A binder for this site on Immunodominant antigen B from Staphylococcus faces a mixed chemical problem. The target's strands present hydrophobic side chains beside acidic and polar ones, and the surrounding loops are rich in glycine, offering mostly backbone to hold. A 65-residue minibinder has to cover the greasy parts without leaving buried polar groups short of partners.

The target sequence: MNKIAKTFVAGSIVFGTALGISVSDEGVSHSEAQAATTPYYQYEGNAGNDPSFLLNEQFKNGIKYGKVTFNGVNVSARTVEGGKTTQKYDQTFSDYSKDDNIASNVNFSIKGNLTYEQVKDAYGKDLSKIKTPDKQPKGTGVYAYQSQNNGPTVFFEMKDGQVNEVNIGYGGYGG

The starting binder: EINYKNAKIYVFFGDEGYALPTDLEKISDEELIEILKKLKKKGAKRFFFIMPQSLANKVKKALRQ

Every structure and every effect on binding here comes from computation, not experiment. Each round mutates the parent sequence, meaning the best design so far. Residues belong to the binder unless marked as the target's.

Round 1 combines G17P and R46K. G17 makes a backbone hydrogen bond with target K131, while R46 hydrogen bonds to target Q146 and T153. Does this variant retain less predicted affinity than the parent sequence?

Result: Yes, far less, and the parent stays. No reliable bound arrangement emerges. Proline lacks a backbone NH and may disrupt strand pairing, though this round cannot separate the two mutations.

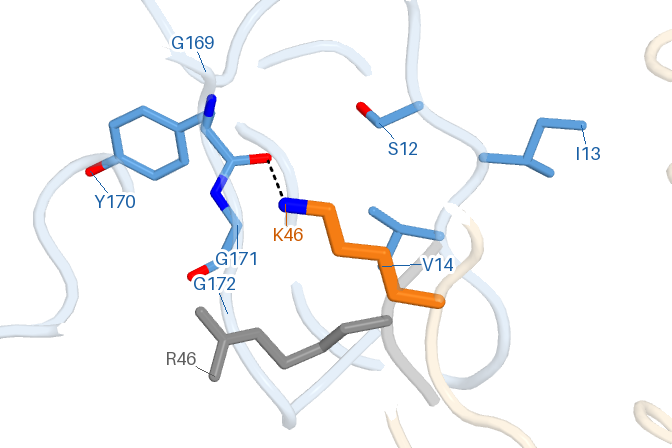
R46K, with the old side chain in gray, the new one in orange, and target residues S12 to V14 and G169 to G172 in blue. Only one of the repeated predictions is pictured each time, with dashes for its possible hydrogen bonds; the text counts only contacts that most of the models share.

Round 2 pairs G17P with Y18F. Next to G17 and its backbone bond on the second strand, Y18 rests against target F8 and K131. Should we consider this variant a downgrade?

Result: Yes, a large predicted downgrade, and it is dropped. Again the binder cannot be placed with confidence. Suspicion falls on G17P, the mutation common to both rounds.

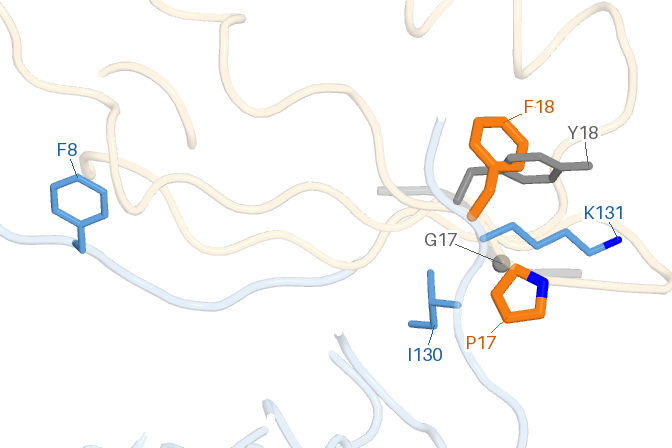
Y18F and G17P with target F8, I130 and K131.

Round 3 tries Y10T on the first strand, where Y10 lies against target V142 and F155. Does predicted binding survive intact?

Result: No, it weakens sharply, so Y10 stays. The new contacts are uncertain, but threonine is probably too short to cover this hydrophobic patch.

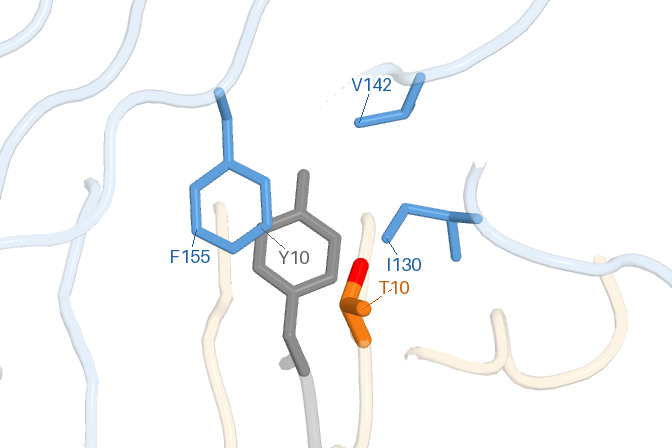
Y10T with target I130, V142 and F155.

Round 4 takes Y18F alone, removing the hydroxyl from the ring that meets target F8 and K131. Should we worry that it might wreck binding?

Result: No, predicted binding is about the same, and the parent is kept. The binder shifts, F18 touches target K131 but not target F8, and F48 picks up target G169. The hydroxyl looks dispensable, which points to proline as the trouble in round 2.

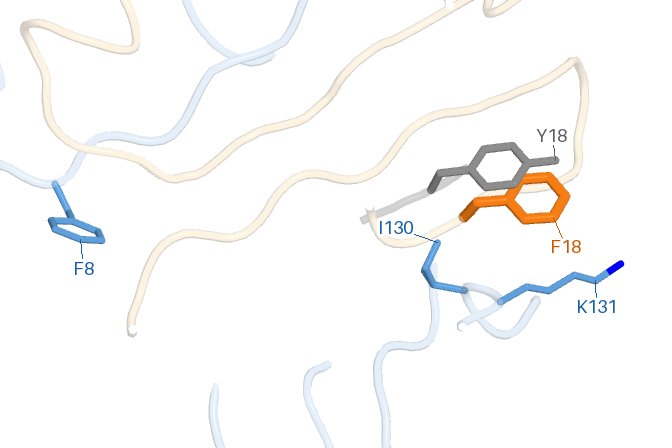
Y18F with target F8, I130 and K131.

Round 5 makes F47K on the third strand. F47 pairs its backbone with target G172 and leans on target Y173. Does the variant have less predicted affinity than its parent?

Result: Yes, much less, and it is discarded. The model offers no dependable pose. A charged, flexible lysine is likely a poor substitute for a nonpolar ring beside the target's tyrosine.

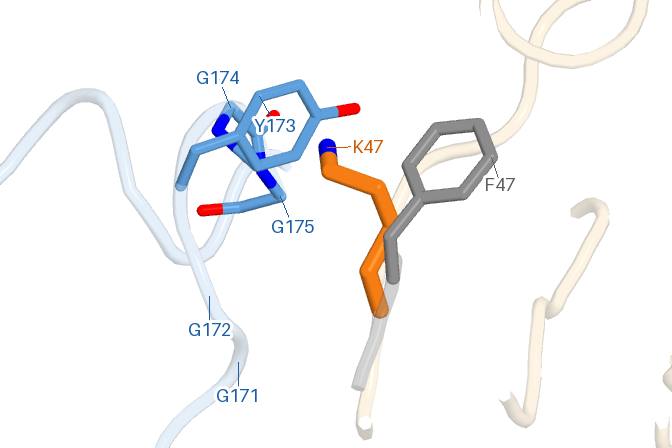
F47K, laid onto the earlier design's pose, with target G171 to G175, including Y173.

Round 6 introduces L63D on the second helix, where L63 also touches target Y173. Does this count as a step down?

Result: Yes, a predicted step down, so L63 remains. The binder's placement is uncertain. Aspartate presumably gives up hydrophobic contact, and it is also less favorable in a helix.

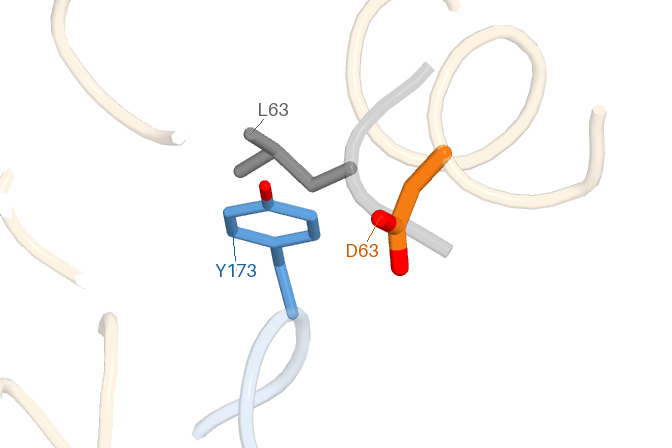
L63D with target Y173.

Round 7 combines K8R and A56T. K8, on the first strand, forms salt bridges with target E157 and E165, while A56, on the second helix, has no lasting target contact. Does binding come through intact?

Result: Yes, and it is predicted to improve, making this the new parent sequence. R8 keeps both salt bridges and also lies against target E157. The pose shifts, and Y10 gains a hydrogen bond to that same glutamate. Arginine's broad charged group may suit the acidic pair, but a contribution from A56T cannot be excluded.

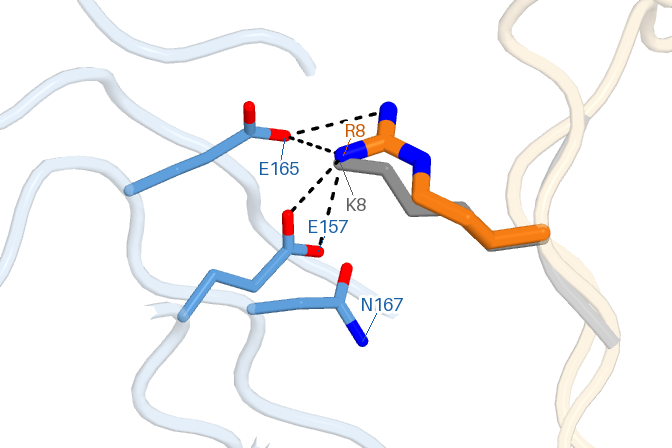
K8R with target E157, E165 and N167.

Round 8 tests F47A, at the position whose backbone bonds to target G172 and whose ring meets target Y173. Is there reason to fear for binding?

Result: Yes, binding is predicted to worsen, and F47 stays. The binder moves, with A47 now bonding to the backbone of target I13 and touching target F15. Other contacts form near the target's N-terminus, while those from Y10 to target E157, D15 to target Q146 and K40 to target Y173 disappear. The ring may help hold the binder against the glycine-rich loop.

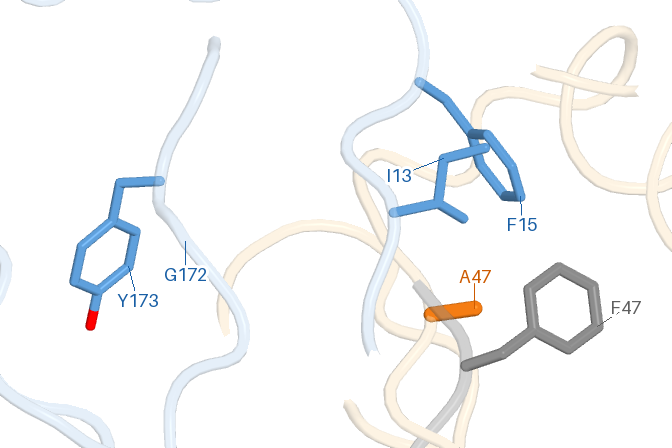
F47A with target I13, F15, G172 and Y173.

Round 9 makes F12N on the first strand, where F12 nestles among target I130, Q146 and F155. Does this variant hold less predicted affinity than the parent?

Result: Yes, far less, and it is set aside. No trustworthy complex emerges. Small, polar asparagine probably cannot replace the ring's hydrophobic surface.

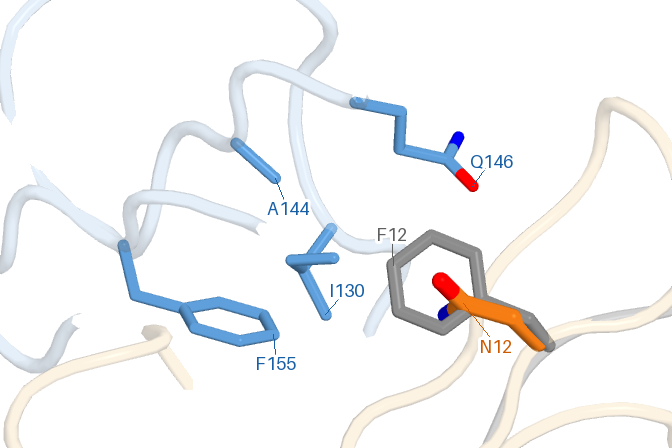
F12N, laid onto the earlier design's pose, with target I130, A144, Q146 and F155.

Round 10 tries N57K on the second helix. In the parent, N57 hydrogen bonds to the backbone of target G83. Should this variant be called a downgrade?

Result: Yes, a large one by prediction, so N57 is kept. K57 only grazes target G83. In the shifted pose, Q53 stops packing against target G83 and K84, and R46 loses its bond to target T153. A short amide seems to fit this loop better than a long, charged chain.

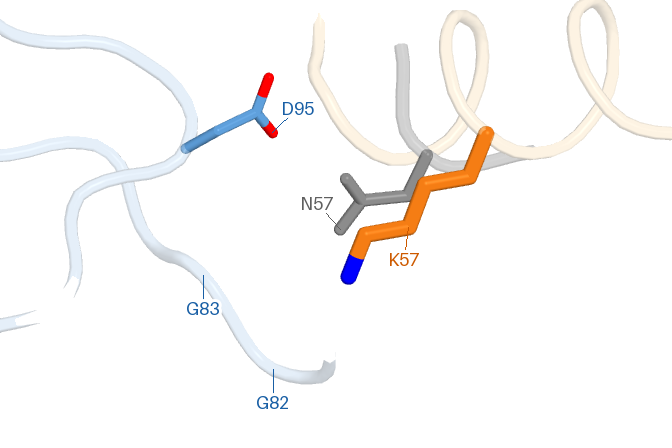
N57K with target G82, G83 and D95.

Round 11 pairs I50H with L63I. I50, on the third strand, sits against target N167, and L63 against target Y173. Does predicted binding survive both changes intact?

Result: No, it weakens, and neither is kept. H50 only brushes target N107 and N167, and I63 makes no consistent contact. R64 gains a salt bridge with target E81, but Y10 loses its bond to target E157. Looser packing at either mutated position could be responsible.

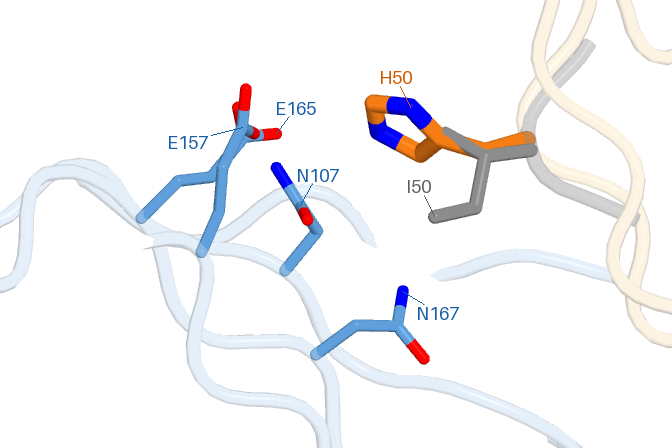
I50H with target N107, E157, E165 and N167.

Round 12 combines R8A and F12L. R8 forms salt bridges with target E157 and E165, and F12 contacts target I130, Q146 and F155. Should we be worried about binding?

Result: Yes, it is predicted to worsen greatly, and the parent stands. There is no reliable pose to inspect. Losing the positive charge, the aromatic ring or both could explain the drop.

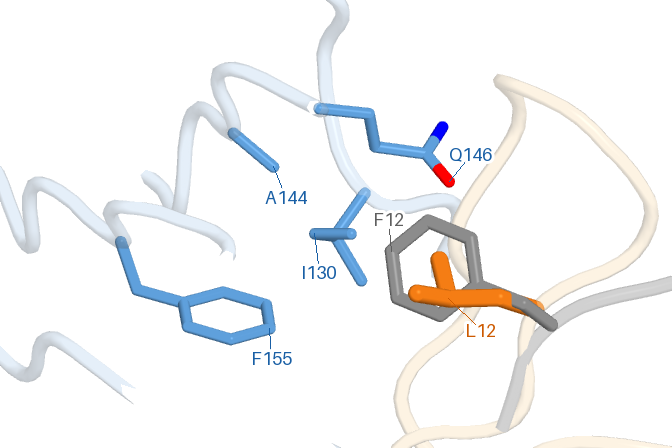
F12L, laid onto the earlier design's pose, with target I130, A144, Q146 and F155.

Round 13 makes I50L, moving the branch in the side chain that meets target N167. Does the variant retain less predicted affinity than the parent?

Result: No, it holds more, and becomes the parent sequence. L50 still rests on target N167, K60 gains contact with target Y173, and Y10 loses its hydrogen bond to target E157. Leucine's shape may let the binder settle more comfortably, though the contacts do not clearly explain the gain.

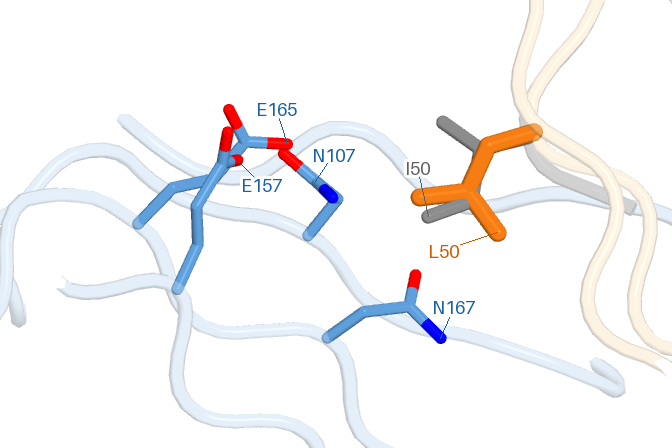
I50L with target N107, E157, E165 and N167.

Round 14 pairs Y10F with N57E. Y10 covers target V142 and F155, while N57 now only skims target G82, G83 and D95. Is this variant a step down from the parent?

Result: Yes, a steep predicted drop, and both mutations are discarded. The bound arrangement is uncertain. Glutamate might be repelled by target D95, or the tyrosine hydroxyl might matter, but neither change is isolated.

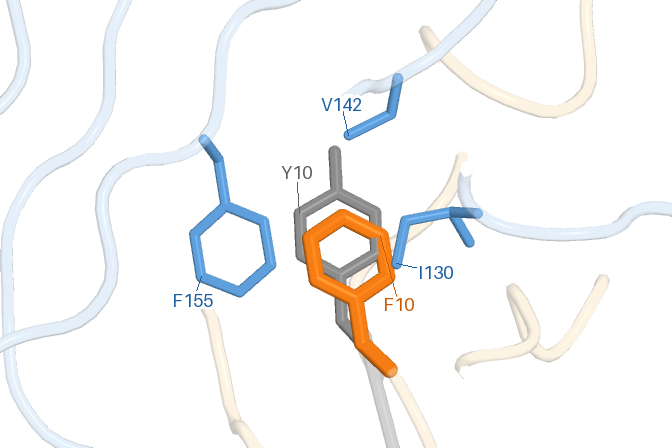
Y10F with target I130, V142 and F155.

Round 15 tests Q53R on the second helix. Q53 fits against target G83, K84 and D95, hydrogen bonding to target T85 and to both the side chain and backbone of target D95. Does predicted binding stay intact?

Result: No, it weakens greatly, so Q53 stays. R53 forms a salt bridge with target D95 and a hydrogen bond to target T79. However, the binder shifts, breaking the bonds from D15 to target Q146 and from F47 to target G172. The new charge pair apparently cannot repay the loss of glutamine's close fit.

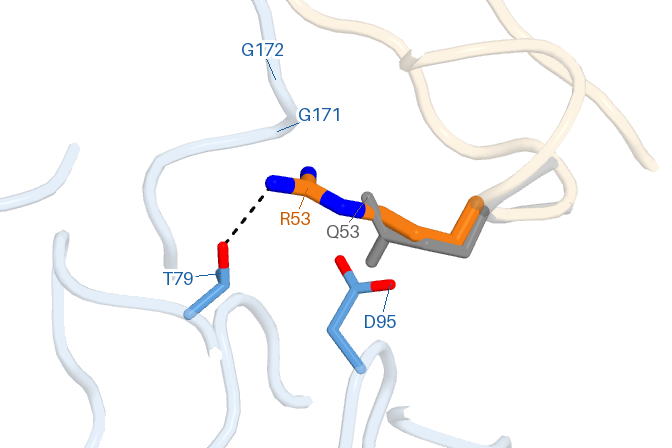
Q53R, with the old binder laid onto the new pose, beside target T79, D95, G171 and G172.

Round 16 combines P21Y and R46K. P21, on the second strand, has no stable target contact, and R46, on the third, hydrogen bonds to target Q146 and T153. Should we fear that this pair will wreck binding?

Result: No, it is predicted to enhance binding, and both mutations enter the parent sequence. Y21 lightly touches target T132 and V142. K46 keeps the bond to target Q146, gives up target T153 and lies against target G171. Removing a strand proline or repacking beside the loop might help, so the credit cannot be assigned.

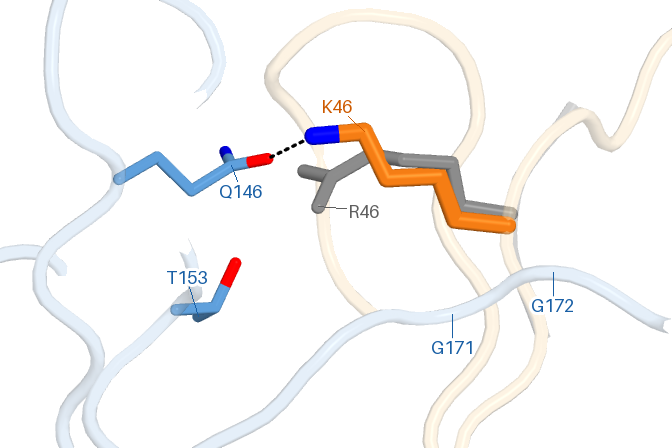
R46K with target Q146, T153, G171 and G172.

Round 17 tries F47Y. In this parent, F47 pairs its backbone with target G171 and still leans on target Y173. Does the variant keep less predicted affinity?

Result: Yes, far less, and it is dropped. Y47 bonds to the backbone of target G172 instead and no longer packs against target Y173. The shifted binder gains some contacts but loses others, including the salt bridge from R8 to target E165. Even an added hydroxyl appears to unsettle the fit here.

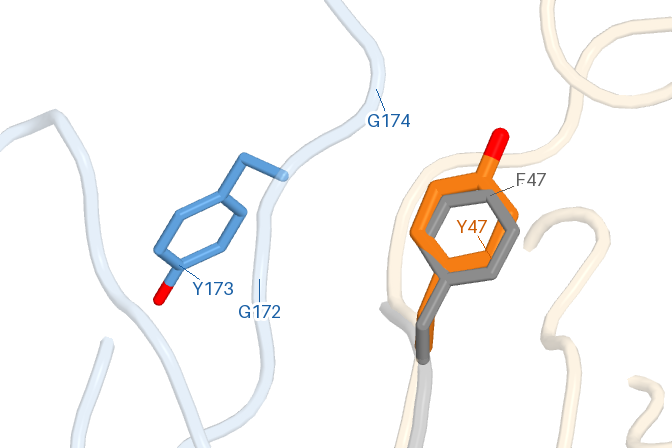
F47Y, with the old binder laid onto the new pose, beside target G172, Y173 and G174.

Round 18 joins F47Y with R64Y. F47 contacts target G171 and Y173. R64, near the binder's C-terminus, forms a salt bridge with target E81 and lies along target Y173 to G175, hydrogen bonding to that stretch of backbone. Should we regard this variant as a downgrade?

Result: Yes, a predicted downgrade, and the parent is unchanged. Both new tyrosines touch target Y173, and Y47 bonds to the backbone of target G172, but arginine's polar contacts are gone. The drop is milder than with F47Y alone, so R64Y may partly compensate.

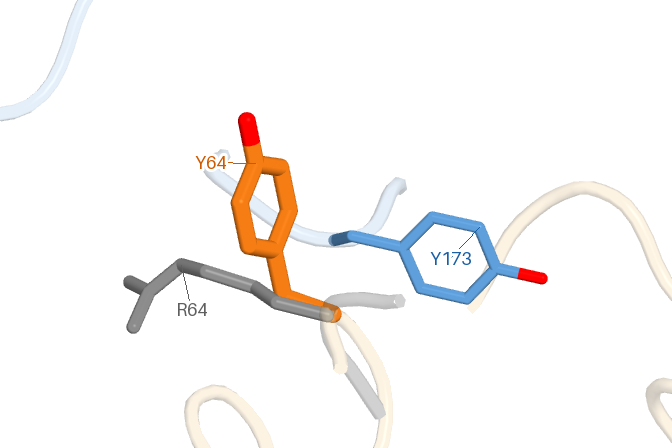
R64Y, with the old binder laid onto the new pose, beside target Y173.

The best design overall comes from round 16 and carries K8R, P21Y, R46K, I50L and A56T. Its predicted binding is far better than the starting binder's, and its interface is modelled with confidence.

The final sequence: EINYKNARIYVFFGDEGYALYTDLEKISDEELIEILKKLKKKGAKKFFFLMPQSLTNKVKKALRQ

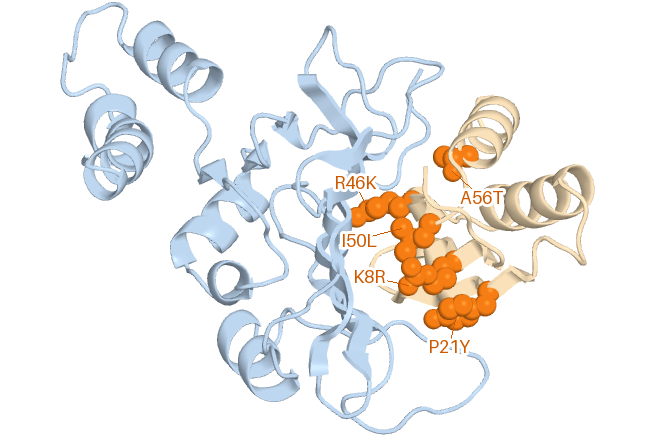
The whole final complex, with the target in pale blue, the binder in pale orange and the side chains that differ from the start as orange spheres.

The predictions favor a binder that lays aromatic rings across the hydrophobic patch around target F155. Y10 and F12 do this alongside the untested F48, and small polar replacements at 10 or 12 are costly. Beside the patch, position 8 appears to want a positive charge facing the target's glutamates, with arginine in the best design. The backbones of G17 and A19 pair with target K131, so avoid proline at 17, while either tyrosine or phenylalanine serves at 18.

Around target Y173, the predictions favor phenylalanine at 47 over lysine, alanine and even tyrosine, and leucine at 63 over aspartate. Leucine is also preferred at 50, against target N167. Facing target G83 and D95, they favor the neutral amides Q53 and N57, where longer, positively charged replacements displace the binder. Y21, K46 and T56 belong to the best design, but each arrives with a partner mutation, so their individual value remains open.